Student: The target is a DUF6817 domain-containing protein from Alteromonadales: MEIRKENLEERVEQLQSLGSDIEHINGTLTKHLLGTYHLLKSWDLSEELCLAGLFHAVYGSDPTRSRLLGVEKRAEVASMIGSRAEELVYMFCSCDKPKVIPKIGTKSPVTFVDRFTGEHAPFPEEFLNDFCELTIANDLDVARNKAVEQYHQDLLRMFKNMYPLVSEKTQTELDKLFAQFLP

The starting nanobody, numbered sequentially like the target, is: EVQLQASGGGLVQAGGSLRLSCAASGSGFDPLGMAWYRQSPGKERELVAKSAGGRLTYADSVKGRFTISNDAAKNTVDLQMNSLKPEDTAVYYCNAFLFFDTGNRVSVENVWGQGTQVTVSS

Folding the sequences together gives this model.
């Protein structure tokens, strides 16, 4: 199923009308959101996941926390991008990343900690792989154009831990990243 | 220091089988992936099979004939080669991407074994 060019432009305009052209690393937040969308699309991931990438900061996310809409607007976002995509966006924004991310892909059970509500719950298995894909695409877009030696050590650990949980195309991109450590 | 030790090569007639084995020695690493490559005379080294993250990848020329398997407890990766053809003649190299983590520092090493000769006679 192809997304119509008209649809993507409309979603970008919606984000810009909410103030997404604010300053962000490597340009504007809009540029980053589009970059994340296009990375996910280049890995042949579902349009739902790609749209989650486009909207992934809408409620504010750790550590940036700038938000375009409050969580009371979840139904509106779901009408724009679909319910599954919106759930991923909510999880990405609400995730207490310092408490959750280090556990993903380890032998430890993963508890999702929602920083908006303070609730703790088992990480929903049906979203785990997509959440990993989204997280990797987000961080790779932020780190785009940086030499690999500038990557934070925690980011590299995260990539290693998430590696078995993502698609073959995403693994190929991570292989290229890791190959840059070679003399 | 981590080293990869490859074994199991030799001479075999077309249609025969061989099993290559590769063991990673050392500690303090997590394998991100292990793979077999081969290099025929006058050609560049090419991927034969890769095992990473529970996914198996094969070159088109060996699909259906070769099977890669790994044993994480032993840090070994094996390549079962069936229905061998003379064009499979090559030096076969084991390869691993190894992630090292000391707590304060991480690094990745791409390690290669010494190669093992496979010769398939017609």
């Amino acid at each position: 199923m192809e997304i119509r060019k008209e649809n993507l432009e409309e979603r970008v305009e919606q984000l810009q009308s909410l103030g997404s052209d604010i300053e962000h690393i490597n340009g504007t937040l809009t540029k980053h959101l589009l970059g994340t969308y296009h990375l996910l699309k280049s890995w042949d991931l579902s349009e739902e996941l790609c749209l989650a990438g486009l909207f992934h900061a809408v409620y504010g996310s750790d550590p940036t926390r700038s938000r375009l809409l409050g969580v009371e607007k979840r139904a509106e976002v779901a009408s724009m991008i679909g319910s599954r995509a919106e759930e991923l966006v909510y999880m990405f924004c609400s995730c207490d990343k310092p408490k959750v991310i280090p556990k993903i892909g380890t032998k430890s059970p993963v508890t999702f900690v929602d920083r908006f509500t303070g609730e703790h719950a088992p990480f929903p298995e049906e979203f785990l792989n997509d959440f990993c894909e989204l997280t990797i695409a987000n961080d790779l877009d932020v780190a785009r154009n940086k030499a690999v030696e500038q990557y934070h050590q925690d980011l590299l650990r995260m990539f290693k831990n998430m590696y078995p949980l993502v698609s073959e195309k995403t693994q190929t991109e991570l292989d290229k990243l890791f190959a840059q450590f070679l003399p | 220091e981590v080293q990869l030790q490859a074994s199991g090569g030799g001479l075999v007639q077309a249609g025969g089988s061989l099993r290559l084995s590769c063991a990673a020695s050392g500690s303090g690493f997590d394998p991100l992936g292990m793979a077999w490559y081969r290099q025929s005379p006058g050609k560049e080294r090419e991927l034969v099979a890769k095992s990473a993250g529970g996914r198996l990848t094969y070159a088109d020329s060996v699909k259906g004939r070769f099977t890669i398997s790994n044993d994480a407890a032993k840090n070994t990766v094996d390549l079962q080669m069936n229905s061998l053809k003379p064009e499979d003649t090559a030096v076969y190299y084991c390869n691993a991407f190894l992630f090292f983590d000391t707590g304060n520092r991480v690094s990745v090493e791409n390690v290669w074994g010494q190669g093992t000769q496979v010769t398939v006679s017609s």

Tutor: Every structure and outcome here is a computed prediction, without experimental confirmation.

Student: The first step changes the binder's F to Y at position 99 and R to Y at position 105. In which direction does that push binding?

Tutor: Downward, in the prediction. In CDR3, F99 rests against target L156, R157, K160 and F178, while binder R105 only grazes the target. Tyrosine adds a hydroxyl to a ring making nonpolar contacts, but the variant cannot be placed reliably, so the cause is uncertain. The start remains the running best.

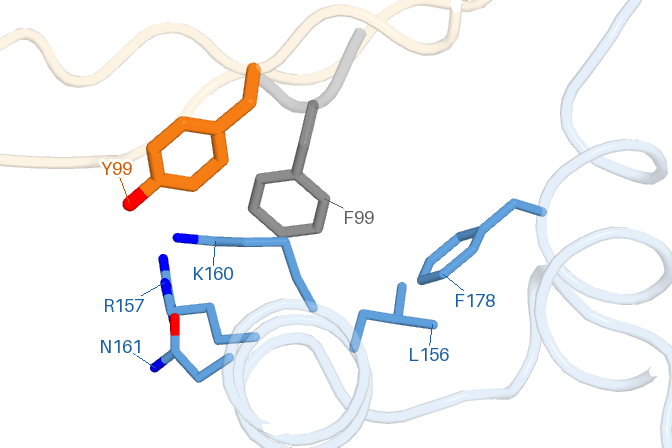
F to Y at position 99, overlaid on the earlier pose, with the old side chain gray, the new one orange and target L156, R157, K160, N161 and F178 blue. Each close-up shows one of several predicted models, with close polar atoms joined by dashes; some don't hold up in repeat predictions, and the text doesn't count them.

Student: True or false: F to Q at position 97 with F to H at position 99 would outperform the running best.

Tutor: False, it is predicted to underperform badly. Binder F97 lies against target D175, so both edits replace contacting phenyl rings with more polar groups. That may weaken packing, though no dependable arrangement emerges to show it.

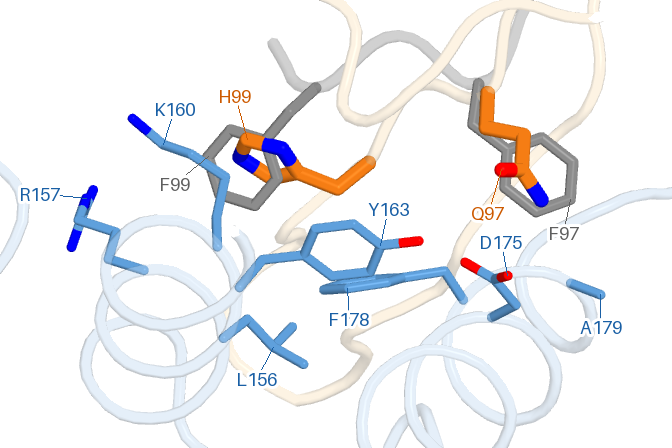
F to Q at position 97 and F to H at position 99, overlaid on the earlier pose near target L156, K160, D175 and F178.

Student: How does G to E at position 53, with F to I at position 99, alter recognition of the target?

Tutor: Predicted recognition worsens greatly, leaving the binder's placement uncertain. G53, in CDR2, skims target Y163, P164 and Q171. Glutamate adds bulk and charge there, while isoleucine lacks the broad, flat face of binder F99. Either could matter.

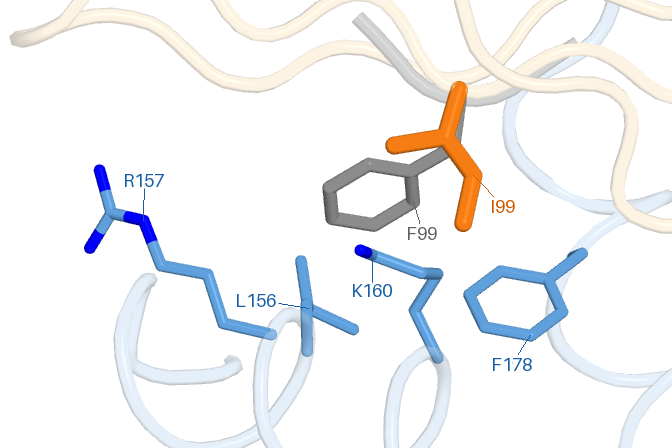
F to I at position 99, overlaid on the earlier pose beside target L156, R157, K160 and F178.

Student: Which way do F to R at position 99 and N to R at position 110 move binding?

Tutor: Far downward, as modelled. Binder N110 originally meets target L182. The new contacts are unresolved, but arginine at 99 would bring positive charge beside target R157 and K160, plausibly repelling them.

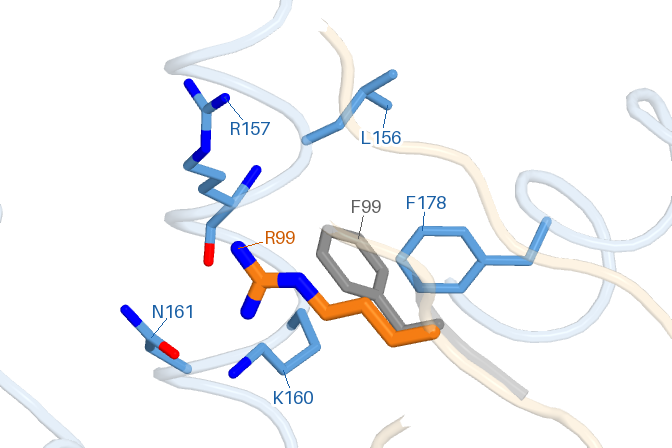
F to R at position 99, overlaid on the earlier pose near target L156, R157, K160 and F178.

Student: True or false: F to Y at position 99 with E to F at position 109 would beat the running best.

Tutor: False, predicted binding is far weaker, with no trustworthy placement. Binder E109 only brushes target L182. A phenyl ring could suit a leucine neighbour, but nothing establishes such a contact. The starting design still stands.

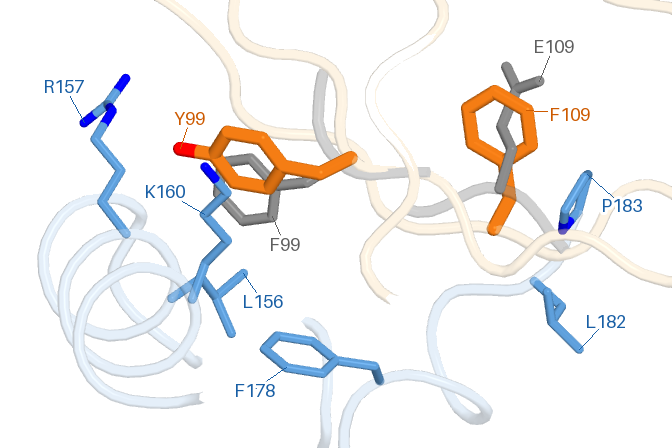
F to Y at position 99 and E to F at position 109, with target R157, K160, F178, L182 and P183.

Student: What do G to Y at position 33 and G to R at position 54 do to recognition?

Tutor: Predicted recognition improves greatly. Neither glycine has a steady target contact. Now Y33, in CDR1, leans on target D175, and R54, in CDR2, lightly touches target P164. The ring may fill unused space, although this step cannot separate the edits. Both enter the running best.

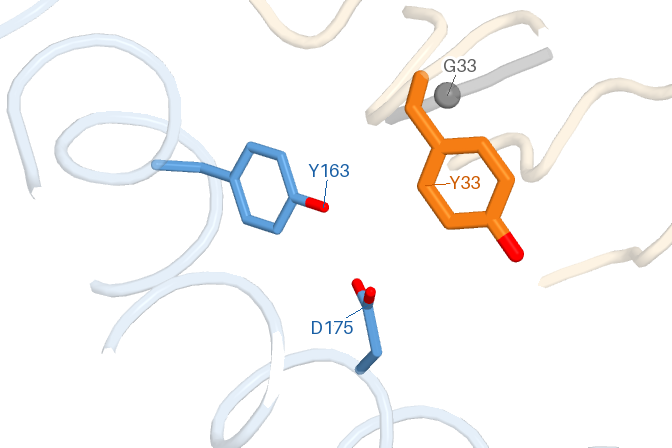
G to Y at position 33, with target Y163 and D175.

Student: From there, where do L to N at position 32 and G to L at position 103 push binding?

Tutor: Steeply downward, by prediction. Binder L32 nestles against target K160, Y163 and F178, and binder G103 makes a backbone hydrogen bond to target R157. Polar asparagine may suit the leucine's surroundings poorly, but the variant's contacts cannot be read reliably.

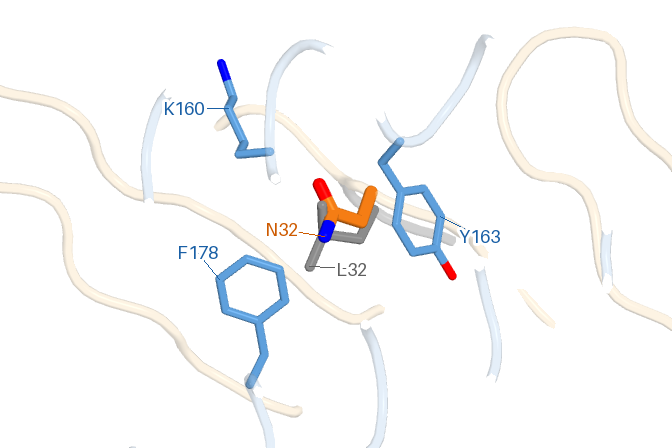
L to N at position 32, with target K160, Y163 and F178.

Student: True or false: Y to G at position 33 with N to R at position 104 would outperform the running best.

Tutor: False, it is expected to fall far short. Glycine gives up the contact with target D175, while binder position 104 grazes target Q153 and R157 either way. Since binder R54 remains, this suggests that the tyrosine matters, without fully isolating it.

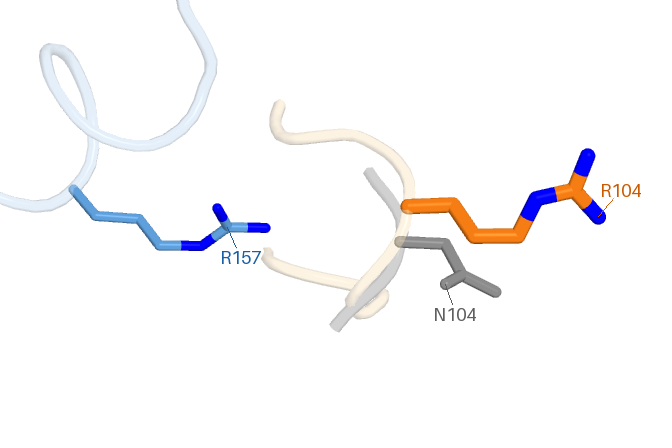
N to R at position 104, with target R157.

Student: How do K to R at position 50 and F to E at position 99 alter recognition?

Tutor: Modelled recognition worsens sharply, and no clear complex emerges. Binder K50 forms a salt bridge with target D175, and arginine keeps that charge in a different shape. Glutamate might seem suited to target R157 and K160, but their long hydrocarbon stems, alongside target L156 and F178, probably favour a ring.

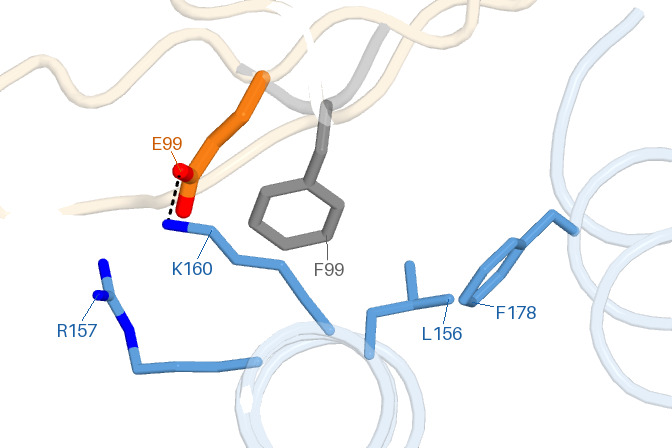
F to E at position 99, with target L156, R157, K160 and F178.

Student: In which direction do F to L at position 97 and R to T at position 105 push binding?

Tutor: Downward, as computed. In the running best, F97 presses against target F178 and L182. The smaller leucine only skims those residues and target D175, while binder position 105 stays peripheral. Looser packing is the likely explanation.

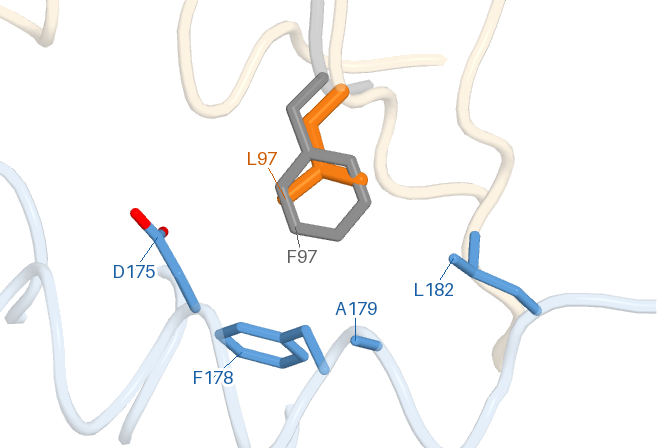
F to L at position 97, with target D175, F178, A179 and L182.

Student: True or false: D to L at position 101 with V to I at position 108 would bind better.

Tutor: False, it is predicted to bind worse. Leucine loses binder D101's salt bridge and packing with target R157. Isoleucine keeps target F178 and F181 but loses L182. Elsewhere, binder Y33 parts from target D175, and binder G103 and V106 lose their hold on target R157, suggesting a wider disturbance.

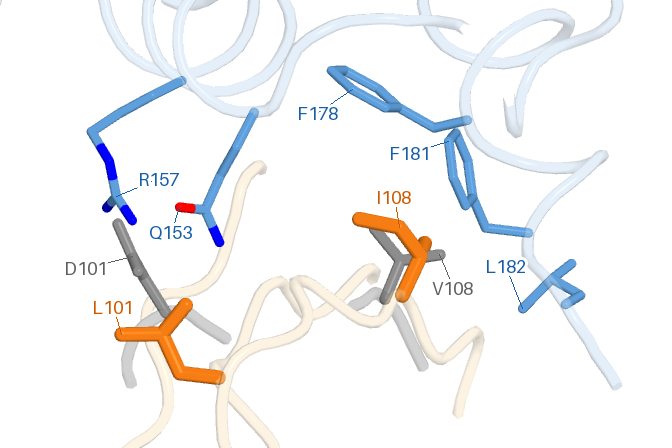
D to L at position 101 and V to I at position 108, with target Q153, R157, F178, F181 and L182.

Student: How does recognition respond to R to K at position 55 and G to N at position 103?

Tutor: It improves in the prediction, and both edits join the running best. Binder R55 lies along target S167 and E168, whereas lysine meets target P164 and hydrogen-bonds to the backbone of target V166. Binder Y33 shifts from target D175 to Y163, and binder K50 gains hydrogen bonds to target Y163 and Q171. These gains apparently outweigh losing position 103's bond to target R157 and binder V108's packing against target F178.

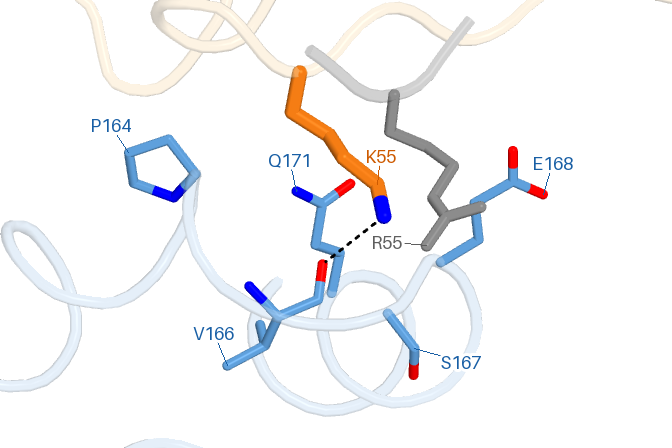
R to K at position 55, with target P164, V166, S167, E168 and Q171.

Student: Which way do L to P at position 32 and D to G at position 101 send binding?

Tutor: Far downward, in the prediction, with no reliable fit. Proline restricts the backbone where leucine contacts target K160, Y163 and F178, and glycine removes the charge paired with target R157. Both could contribute.

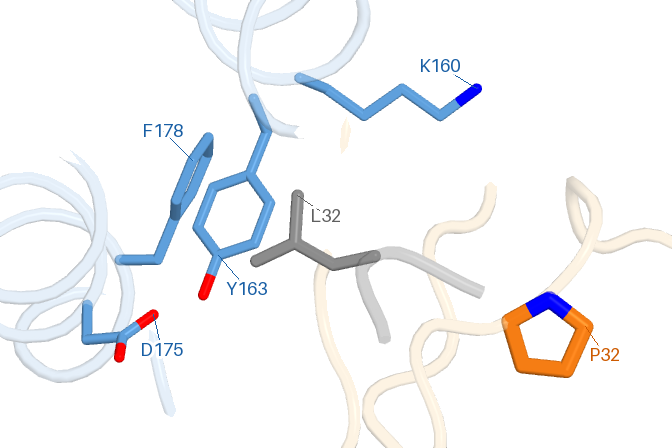
L to P at position 32, overlaid on the earlier pose beside target K160, Y163, D175 and F178.

Student: True or false: L to Y at position 32 with N to Y at position 104 would beat the running best.

Tutor: False, its expected binding is much weaker. Binder N104 hardly reaches the target, whereas binder L32 is closely packed, so tyrosine may be too bulky at 32. Without a dependable placement, that remains an inference.

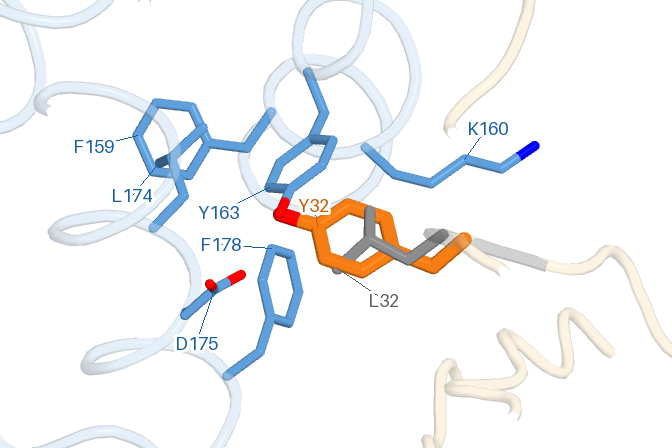
L to Y at position 32, with target F159, K160, Y163, L174, D175 and F178.

Student: How do G to Y at position 53 and F to Y at position 99 alter recognition?

Tutor: Predicted recognition is about unchanged, so neither edit is kept. Binder Y53 settles against target Y163 and P164, where glycine only brushes the proline. Binder Y99 retains target K160 and F178 but loses L156 and R157. Binder K55 also gains contacts, while L32 and K50 lose some and Y33 returns to target D175. Gains and losses may cancel.

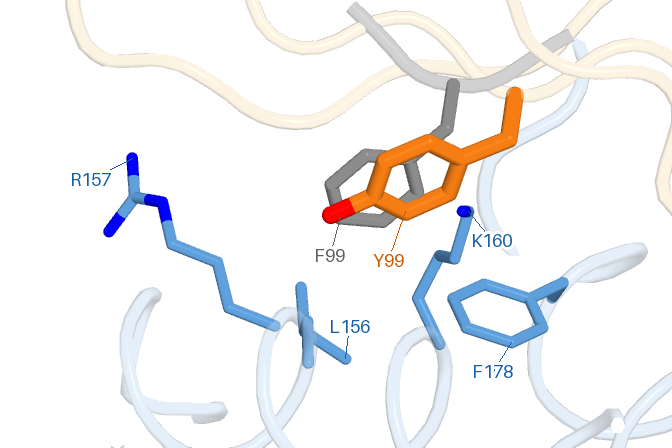
F to Y at position 99, with target L156, R157, K160 and F178.

Student: Which design comes out best overall?

Tutor: The one carrying G to Y at position 33, G to R at position 54, R to K at position 55 and G to N at position 103. It is predicted to bind far better than the start: EVQLQASGGGLVQAGGSLRLSCAASGSGFDPLYMAWYRQSPGKERELVAKSAGRKLTYADSVKGRFTISNDAAKNTVDLQMNSLKPEDTAVYYCNAFLFFDTNNRVSVENVWGQGTQVTVSS

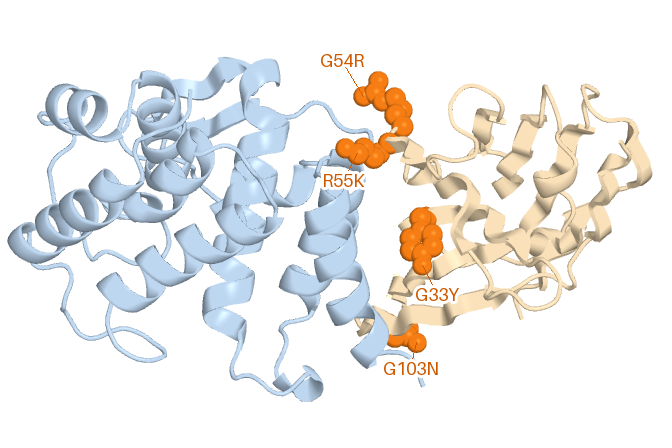
The final complex, with the target pale blue, the binder pale orange and side chains that differ from the start as orange spheres.

Student: What does this target want from a binder?

Tutor: The predictions favour a hydrophobic centre, with binder L32, F97, F99 and V108 covering the helical surface around target L156, K160, F178, F181 and L182. Beside it, acidic binder D30 and D101 pair with target K160 and R157, and binder V106 adds packing and a backbone hydrogen bond to target Q153. They also favour tyrosine at binder position 33 against target Y163, and lysines at binder positions 50 and 55 hydrogen-bonding to target Y163, Q171 and the V166 backbone.

Because the edits come in pairs, individual preferences are inferred. Still, the predictions discourage asparagine, proline or tyrosine at binder position 32, shrinking 97, and removing the acid at 101. At 99 they favour phenylalanine: tyrosine draws level in only one combination, and every variant with another replacement falls far behind.